The target is the Nop domain of the Xenopus laevis U4/U6 small nuclear ribonucleoprotein Prp31.

Target sequence: IAPNLSIIVGASTAAKIMGIAGGLTNLSKMPACNVMLLGAQRKTLTGFSSTSVLPHTGYIYHSEIVQSLPSDLHRKAARLVSAKCTLASRVDSFHENPEGKIGYDLKEEIERKFDKWQE

Starting binder: PKKEAVRRIAKEMEKYYDPKLVKLAQDAALKYFDEGGSPALEVRLASEAEKLAPDDDGIIIGMLASDLIILAEQQ

Co-folded model of the target and the binder:
């Protein structure tokens, strides 16, 4: 359903962020800073953040594409991936590129930056 | 009217982001509307905007450009 988005973050993460956003159209209307936070806990229910999820980490931060990097790069990677997901979701919501070409191009840009960061 | 929304929203973004980065993002978003905007154009403009600064600053500019477009279209 969302081929360009799924190419970037995989079907599992794409389904999670679309689900919490209320569908692809709603996701496509969200700024990237909100997309990055989808699935994040704003505050721990117990008030002890050290015993729960890291702040400002959502489904994208925990996705395989971000987690494949060393941990000191996860924040930067999550921001980049979220920005690209926002672009992909808009392409998919307009029903453009059903073959996923833009998604592949965006993923290649992400991977080139990941490689550059690790030089 | 959409371009005025871009300018208005960009001014609000300057409260949270470096105004230099916001200005560059604003320029990209205005170009999107000048050229009869499409998702493919947005992708190209965001990619070009990212190249205006290294590392995190470039990512921020590209992200803000897309966010300005998204938010302005909802006005």

All structures here, and all verdicts on whether a replacement strengthens, weakens or maintains binding, are computed rather than measured.

## Mutant 1

Problem: The starting binder is the first template, the design to beat. What do p.Glu42Leu and p.Val43Met do in its helix 3?

Solution: The predicted effect is neutral, so the template stays. Leu42 still touches target Leu87 and Arg90 but cannot form glutamate's salt bridge to the arginine. Met43 keeps target Leu87 and trades Ile102 for Leu106.

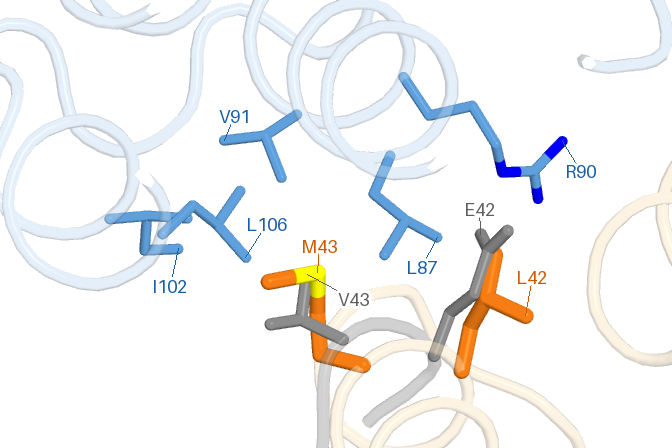
p.Glu42Leu and p.Val43Met near target Leu87, Arg90 and Leu106, with old side chains gray, new ones orange and target residues blue. The close-ups each come from a single predicted structure, whose polar contacts are dashed; the discussion ignores those that don't recur across predictions.

## Mutant 2

Problem: What about p.Pro39Thr in helix 3 with p.Ile70Val in helix 4?

Solution: Predicted binding is about the same, and neither is kept. Thr39 gains a hydrogen bond to target Glu96 but gives up Arg90 and Val91, while the shorter Val70 loses target Met30. Gain and loss may cancel.

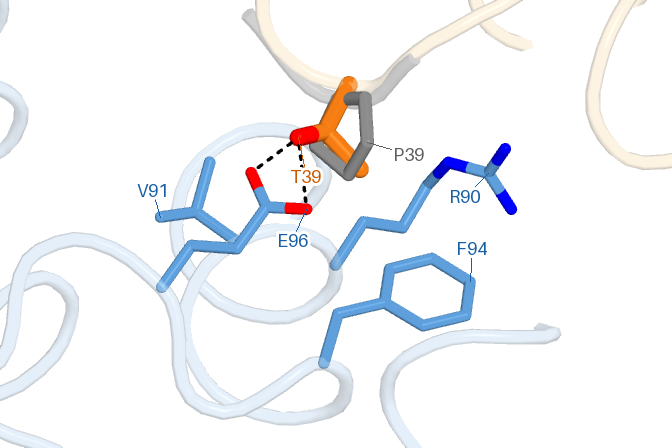
p.Pro39Thr beside target Phe94 and Glu96.

## Mutant 3

Problem: How does p.Pro39Ile fare alongside p.Ser66Asn in helix 4?

Solution: The predicted effect is positive, making this the template. Like proline, Ile39 lies against target Arg90, Val91, Phe94 and Glu96, and it may fill that partly hydrophobic patch better. Asn66 meets target Leu87, which serine only grazed. Either could be responsible.

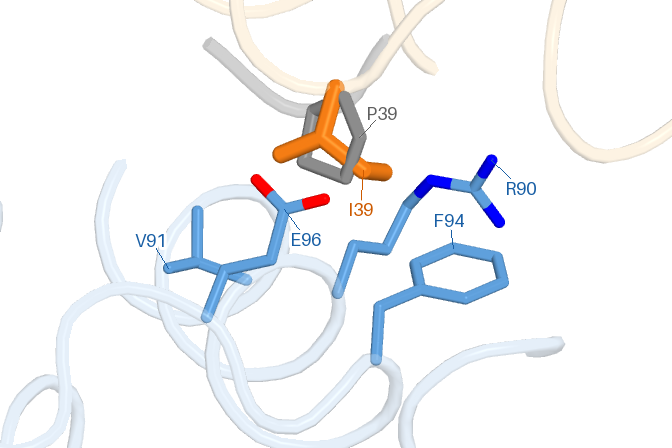
p.Pro39Ile among target Arg90, Val91, Phe94 and Glu96.

## Mutant 4

Problem: What follows from p.Ile39Arg and p.Ile70Phe?

Solution: A strongly negative predicted effect rules them out. The binder cannot be placed reliably, so its new contacts are unknown. Arg39 might repel target Arg90, and phenylalanine might crowd isoleucine's spot by target Lys29 and Arg90.

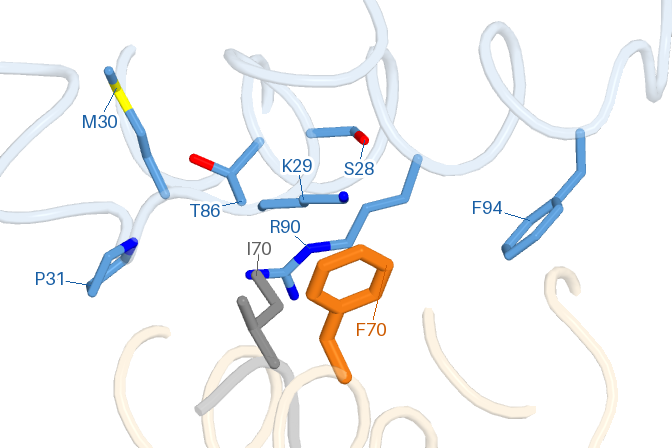
p.Ile70Phe near target Lys29, Met30 and Arg90.

## Mutant 5

Problem: Do p.Leu24Lys in helix 2 and p.Ala53Gly in a loop matter?

Solution: The prediction is neutral, and the template stands. Neither position holds a steady contact with the target before or after, which fits the result.

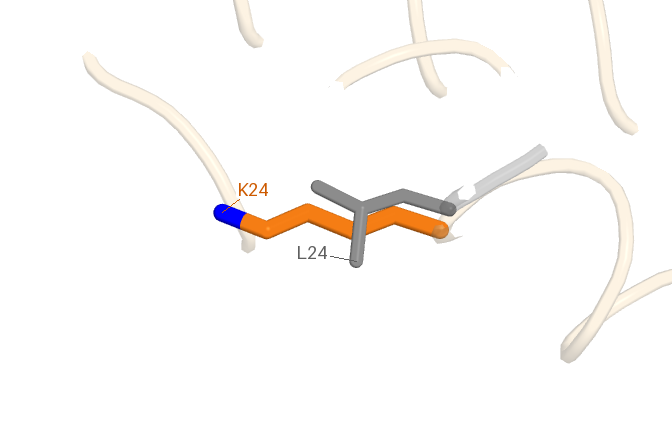
p.Leu24Lys, with no target residue close enough to draw.

## Mutant 6

Problem: What happens with p.Glu35Asn in helix 2, p.Ser47Arg and p.Glu48Ala in helix 3, and p.Gly62Ala in helix 4?

Solution: Together their predicted effect is neutral, leaving the template unchanged. Ser47 only brushed target Glu109, whereas Arg47 forms a salt bridge with it and leans on target Leu106. The other three make no steady target contact. Elsewhere, the binder gains contact with target Phe48, but its helix 4 loses some packing.

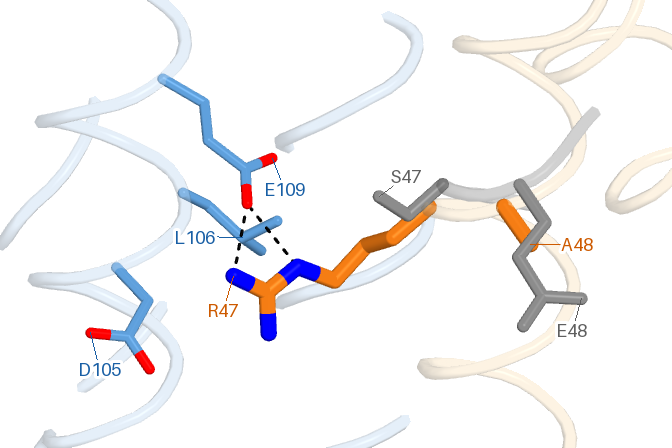
p.Ser47Arg and p.Glu48Ala with target Asp105, Leu106 and Glu109.

## Mutant 7

Problem: How do p.Ile39Asp and p.Glu50Ser in helix 3 combine with p.Asn66Ala and p.Glu73Leu in helix 4?

Solution: The predicted effect is severely negative, and all are dropped. No trustworthy binding arrangement emerges. In the template, Glu50 pairs with target Lys84 and Lys113, and Glu73 with target Arg90. Removing those salt bridges while putting charge at hydrophobic position 39 plausibly undoes the interface.

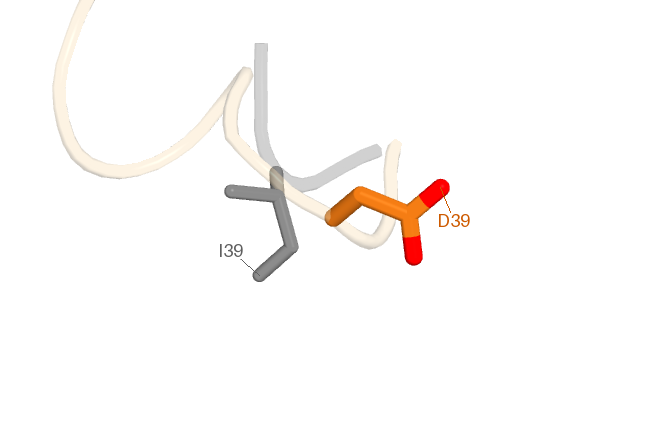
p.Ile39Asp, with the old binder laid onto the new pose and no target residue close enough to draw.

## Mutant 8

Problem: What do p.Glu35Asn and p.Ser47Arg do by themselves?

Solution: Their predicted effect is positive, and this becomes the template. Arg47 again reaches target Leu106 and pairs with Glu109, making it a likelier contributor than Asn35, which has no steady partner. By comparison, Ala48, Ala62 or both apparently masked the benefit in mutant 6.

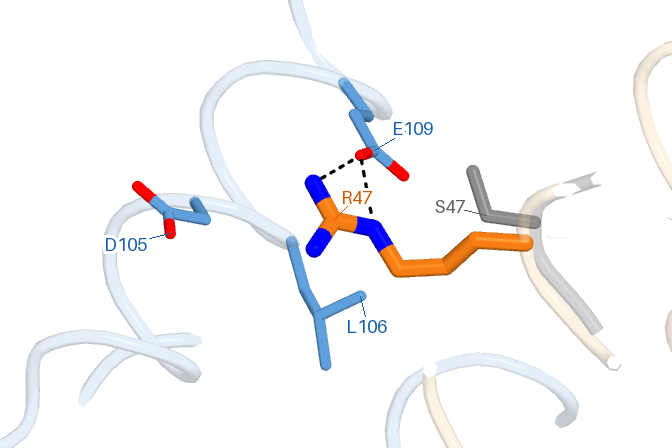
p.Ser47Arg beside target Asp105, Leu106 and Glu109.

## Mutant 9

Problem: What comes of the loop replacement p.Asp55Gln with p.Asn66Val?

Solution: The prediction is negative, so the template stays. Asp55 made a salt bridge to target Lys76 and a hydrogen bond to target Trp117, but uncharged Gln55 hardly reaches either. Val66 only skims target Leu87, where asparagine rested. Either loss could matter.

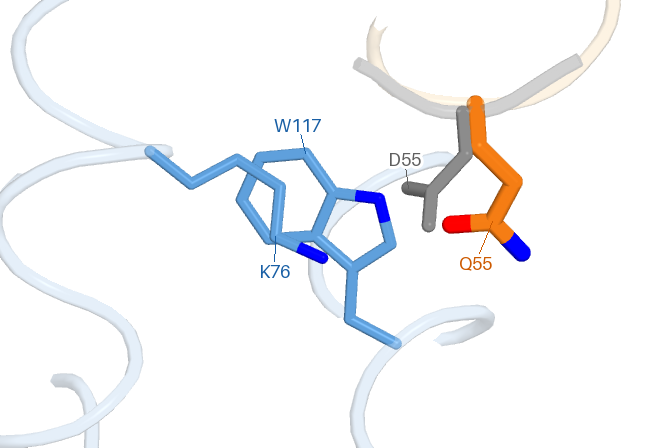
p.Asp55Gln near target Lys76 and Trp117.

## Mutant 10

Problem: How does the template respond to p.Ile39Lys plus p.Asp56Gln in helix 4?

Solution: The predicted effect is negative, and both are discarded. Lys39 loses target Val91 and brings positive charge near target Arg90. Gln56 still touches target Lys76 but forfeits aspartate's salt bridge to target Arg79. Both appear to worsen the charge match.

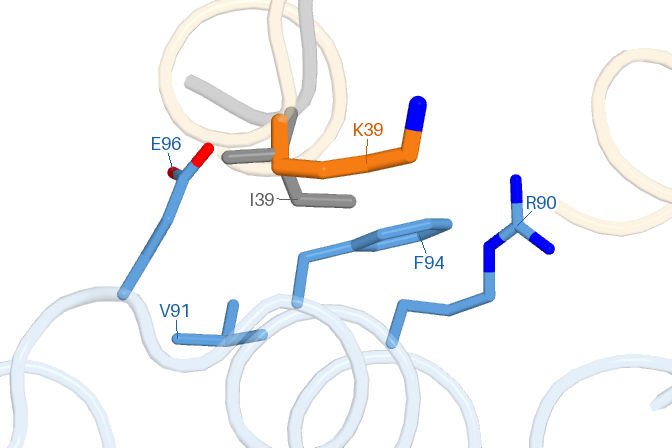
p.Ile39Lys among target Arg90, Val91, Phe94 and Glu96.

## Mutant 11

Problem: What about p.Ala5Asp in helix 1 with p.Gly62Ala?

Solution: The pair has a negative predicted effect and is not kept. Neither position steadily touches the target, so direct contacts offer no explanation. Binder Asp55 does lose target Lys76 and Trp117, perhaps through a shift in the structure.

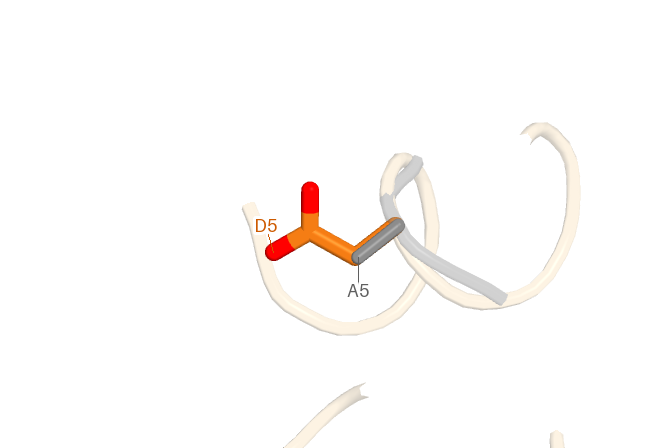
p.Ala5Asp, with no target residue within drawing range.

## Mutant 12

Problem: Do p.Glu12Ile in helix 1 and p.Leu30Ile in helix 2 change anything?

Solution: Predicted binding holds level, and the template remains. Both positions lack steady target contacts. Binder Asp55 loses the same partners as in mutant 11, so that loss alone is unlikely to explain the earlier decline.

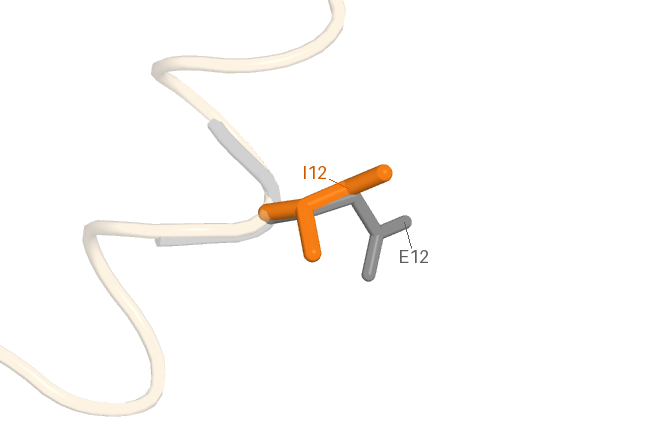
p.Glu12Ile, with no target residue near enough to show.

## Mutant 13

Problem: What results from p.Ala46Val in helix 3 with p.Gly62Ala?

Solution: The predicted effect is negative, and neither is retained. Val46 touches target Leu87 just as alanine did. Ala62 has no steady target contact, but its recurrence suggests that helix 4 may accommodate an extra methyl group poorly here.

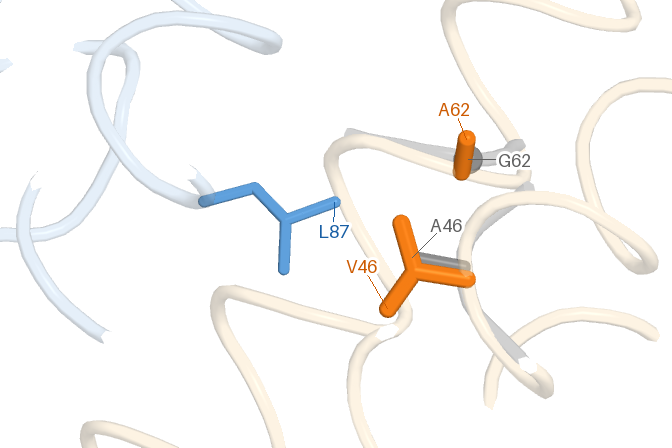
p.Ala46Val and p.Gly62Ala with target Leu87.

## Mutant 14

Problem: How do p.Lys2Ser, p.Leu30Ile, p.Ala40Asp and p.Gly62Ala, one in each helix, fare together?

Solution: They come out negative in the prediction, so the template stands. Ala40 scarcely met target Glu96, and Asp40 now puts a like charge beside it. The others have no steady target partner. Repulsion or Ala62 could be the cause.

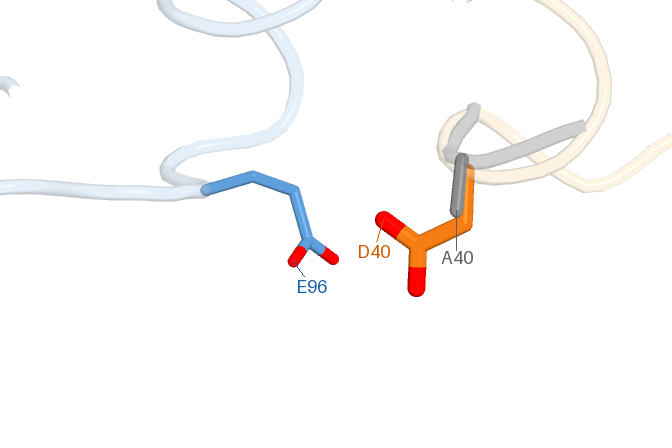
p.Ala40Asp beside target Glu96.

## Mutant 15

Problem: What if p.Lys2Ser and p.Ala40Asp come with p.Ala46Val and, in helix 2, p.Asp34Glu?

Solution: The predicted effect is positive, giving a new template. The contacts do not explain why: Val46 keeps target Leu87, Asp40 again sits near target Glu96, and Ser2 and Glu34 make no steady target contact. Val46 and Asp40 are evidently tolerable here, which adds to the suspicion on Ala62 in mutants 13 and 14.

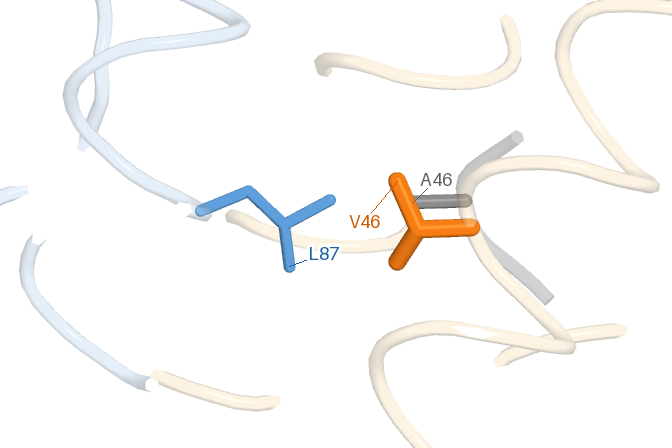
p.Ala46Val beside target Leu87.

## Mutant 16

Problem: What do p.Asp55Trp in the loop and p.Ile59Val in helix 4 do?

Solution: Their predicted effect is strongly negative, and both are rejected. Neither Asp55 in this template nor Trp55 steadily touches the target. Ile59 lay against target Leu80 and Lys113, whereas the smaller valine meets target Lys76, Arg79 and Trp117. Binder Val46, Arg47 and Glu50 also lose contacts, suggesting a wider shift of the interface.

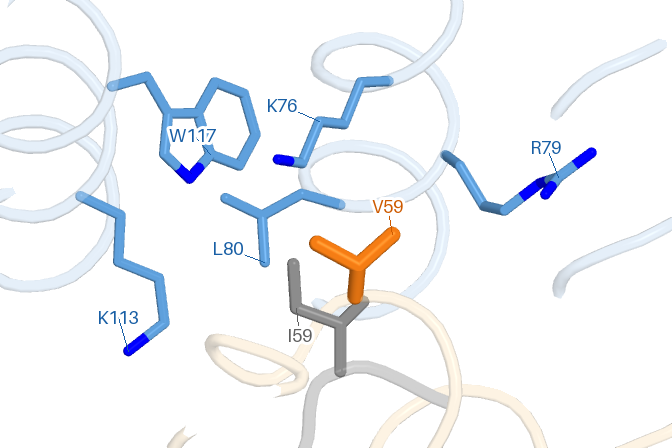
p.Ile59Val among target Lys76, Arg79, Leu80, Lys113 and Trp117.

## Mutant 17

Problem: How does helix 4 take p.Asp67His and p.Ile70Tyr?

Solution: The prediction is sharply negative, leaving the template in place. The complex cannot be modelled with confidence. Asp67 touched target Pro31 and hydrogen-bonded to the backbone of target Ala32, while Ile70 nestled against target Lys29, Met30 and Arg90. Aromatic rings may be too bulky for this surface.

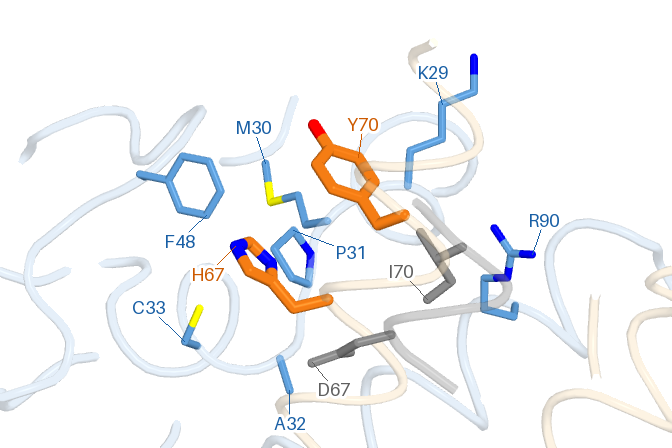
p.Asp67His and p.Ile70Tyr near target Lys29, Met30, Pro31, Ala32 and Arg90.

## What the predictions favor

The best design is mutant 15, with a confidently modelled interface and far better predicted binding than the start. It carries p.Lys2Ser, p.Asp34Glu, p.Glu35Asn, p.Pro39Ile, p.Ala40Asp, p.Ala46Val, p.Ser47Arg and p.Ser66Asn.

Final binder: PSKEAVRRIAKEMEKYYDPKLVKLAQDAALKYFENGGSIDLEVRLVREAEKLAPDDDGIIIGMLANDLIILAEQQ

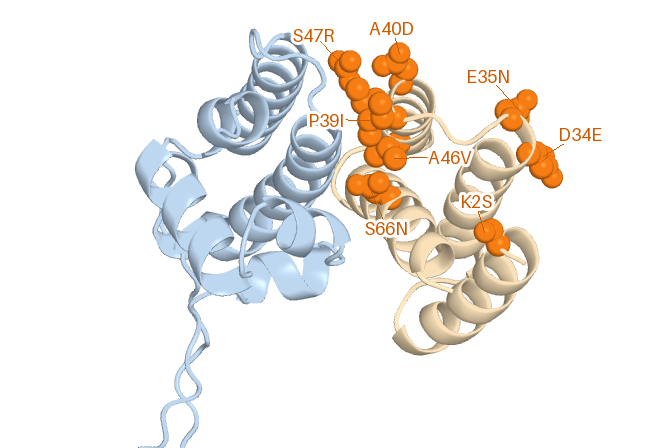
The whole final complex, with the target pale blue, the binder pale orange and side chains that differ from the start as orange spheres.

Every mutant combines replacements, so lessons about single positions are inferences. The predictions favor hydrophobic packing from binder helices 3 and 4: Ile39 on target Val91 and Phe94, a small residue at 46 on target Leu87, Ile59 on target Leu80, and isoleucine or valine at 70 by target Lys29. Binder Met63, never varied, covers target Ala32, Arg79 and Ala83.

Around this packing, they favor complementary polar groups: Arg47 for target Asp105 and Glu109, Glu50 for target Lys84 and Lys113, Glu73 for target Arg90, and Asp67 for the backbone of target Ala32.

The binder changes to avoid, judging by these predictions, are charge at 39, aromatic rings at 70, alanine in place of Gly62, and combinations that strip away the acidic residues facing the target's lysines and arginines.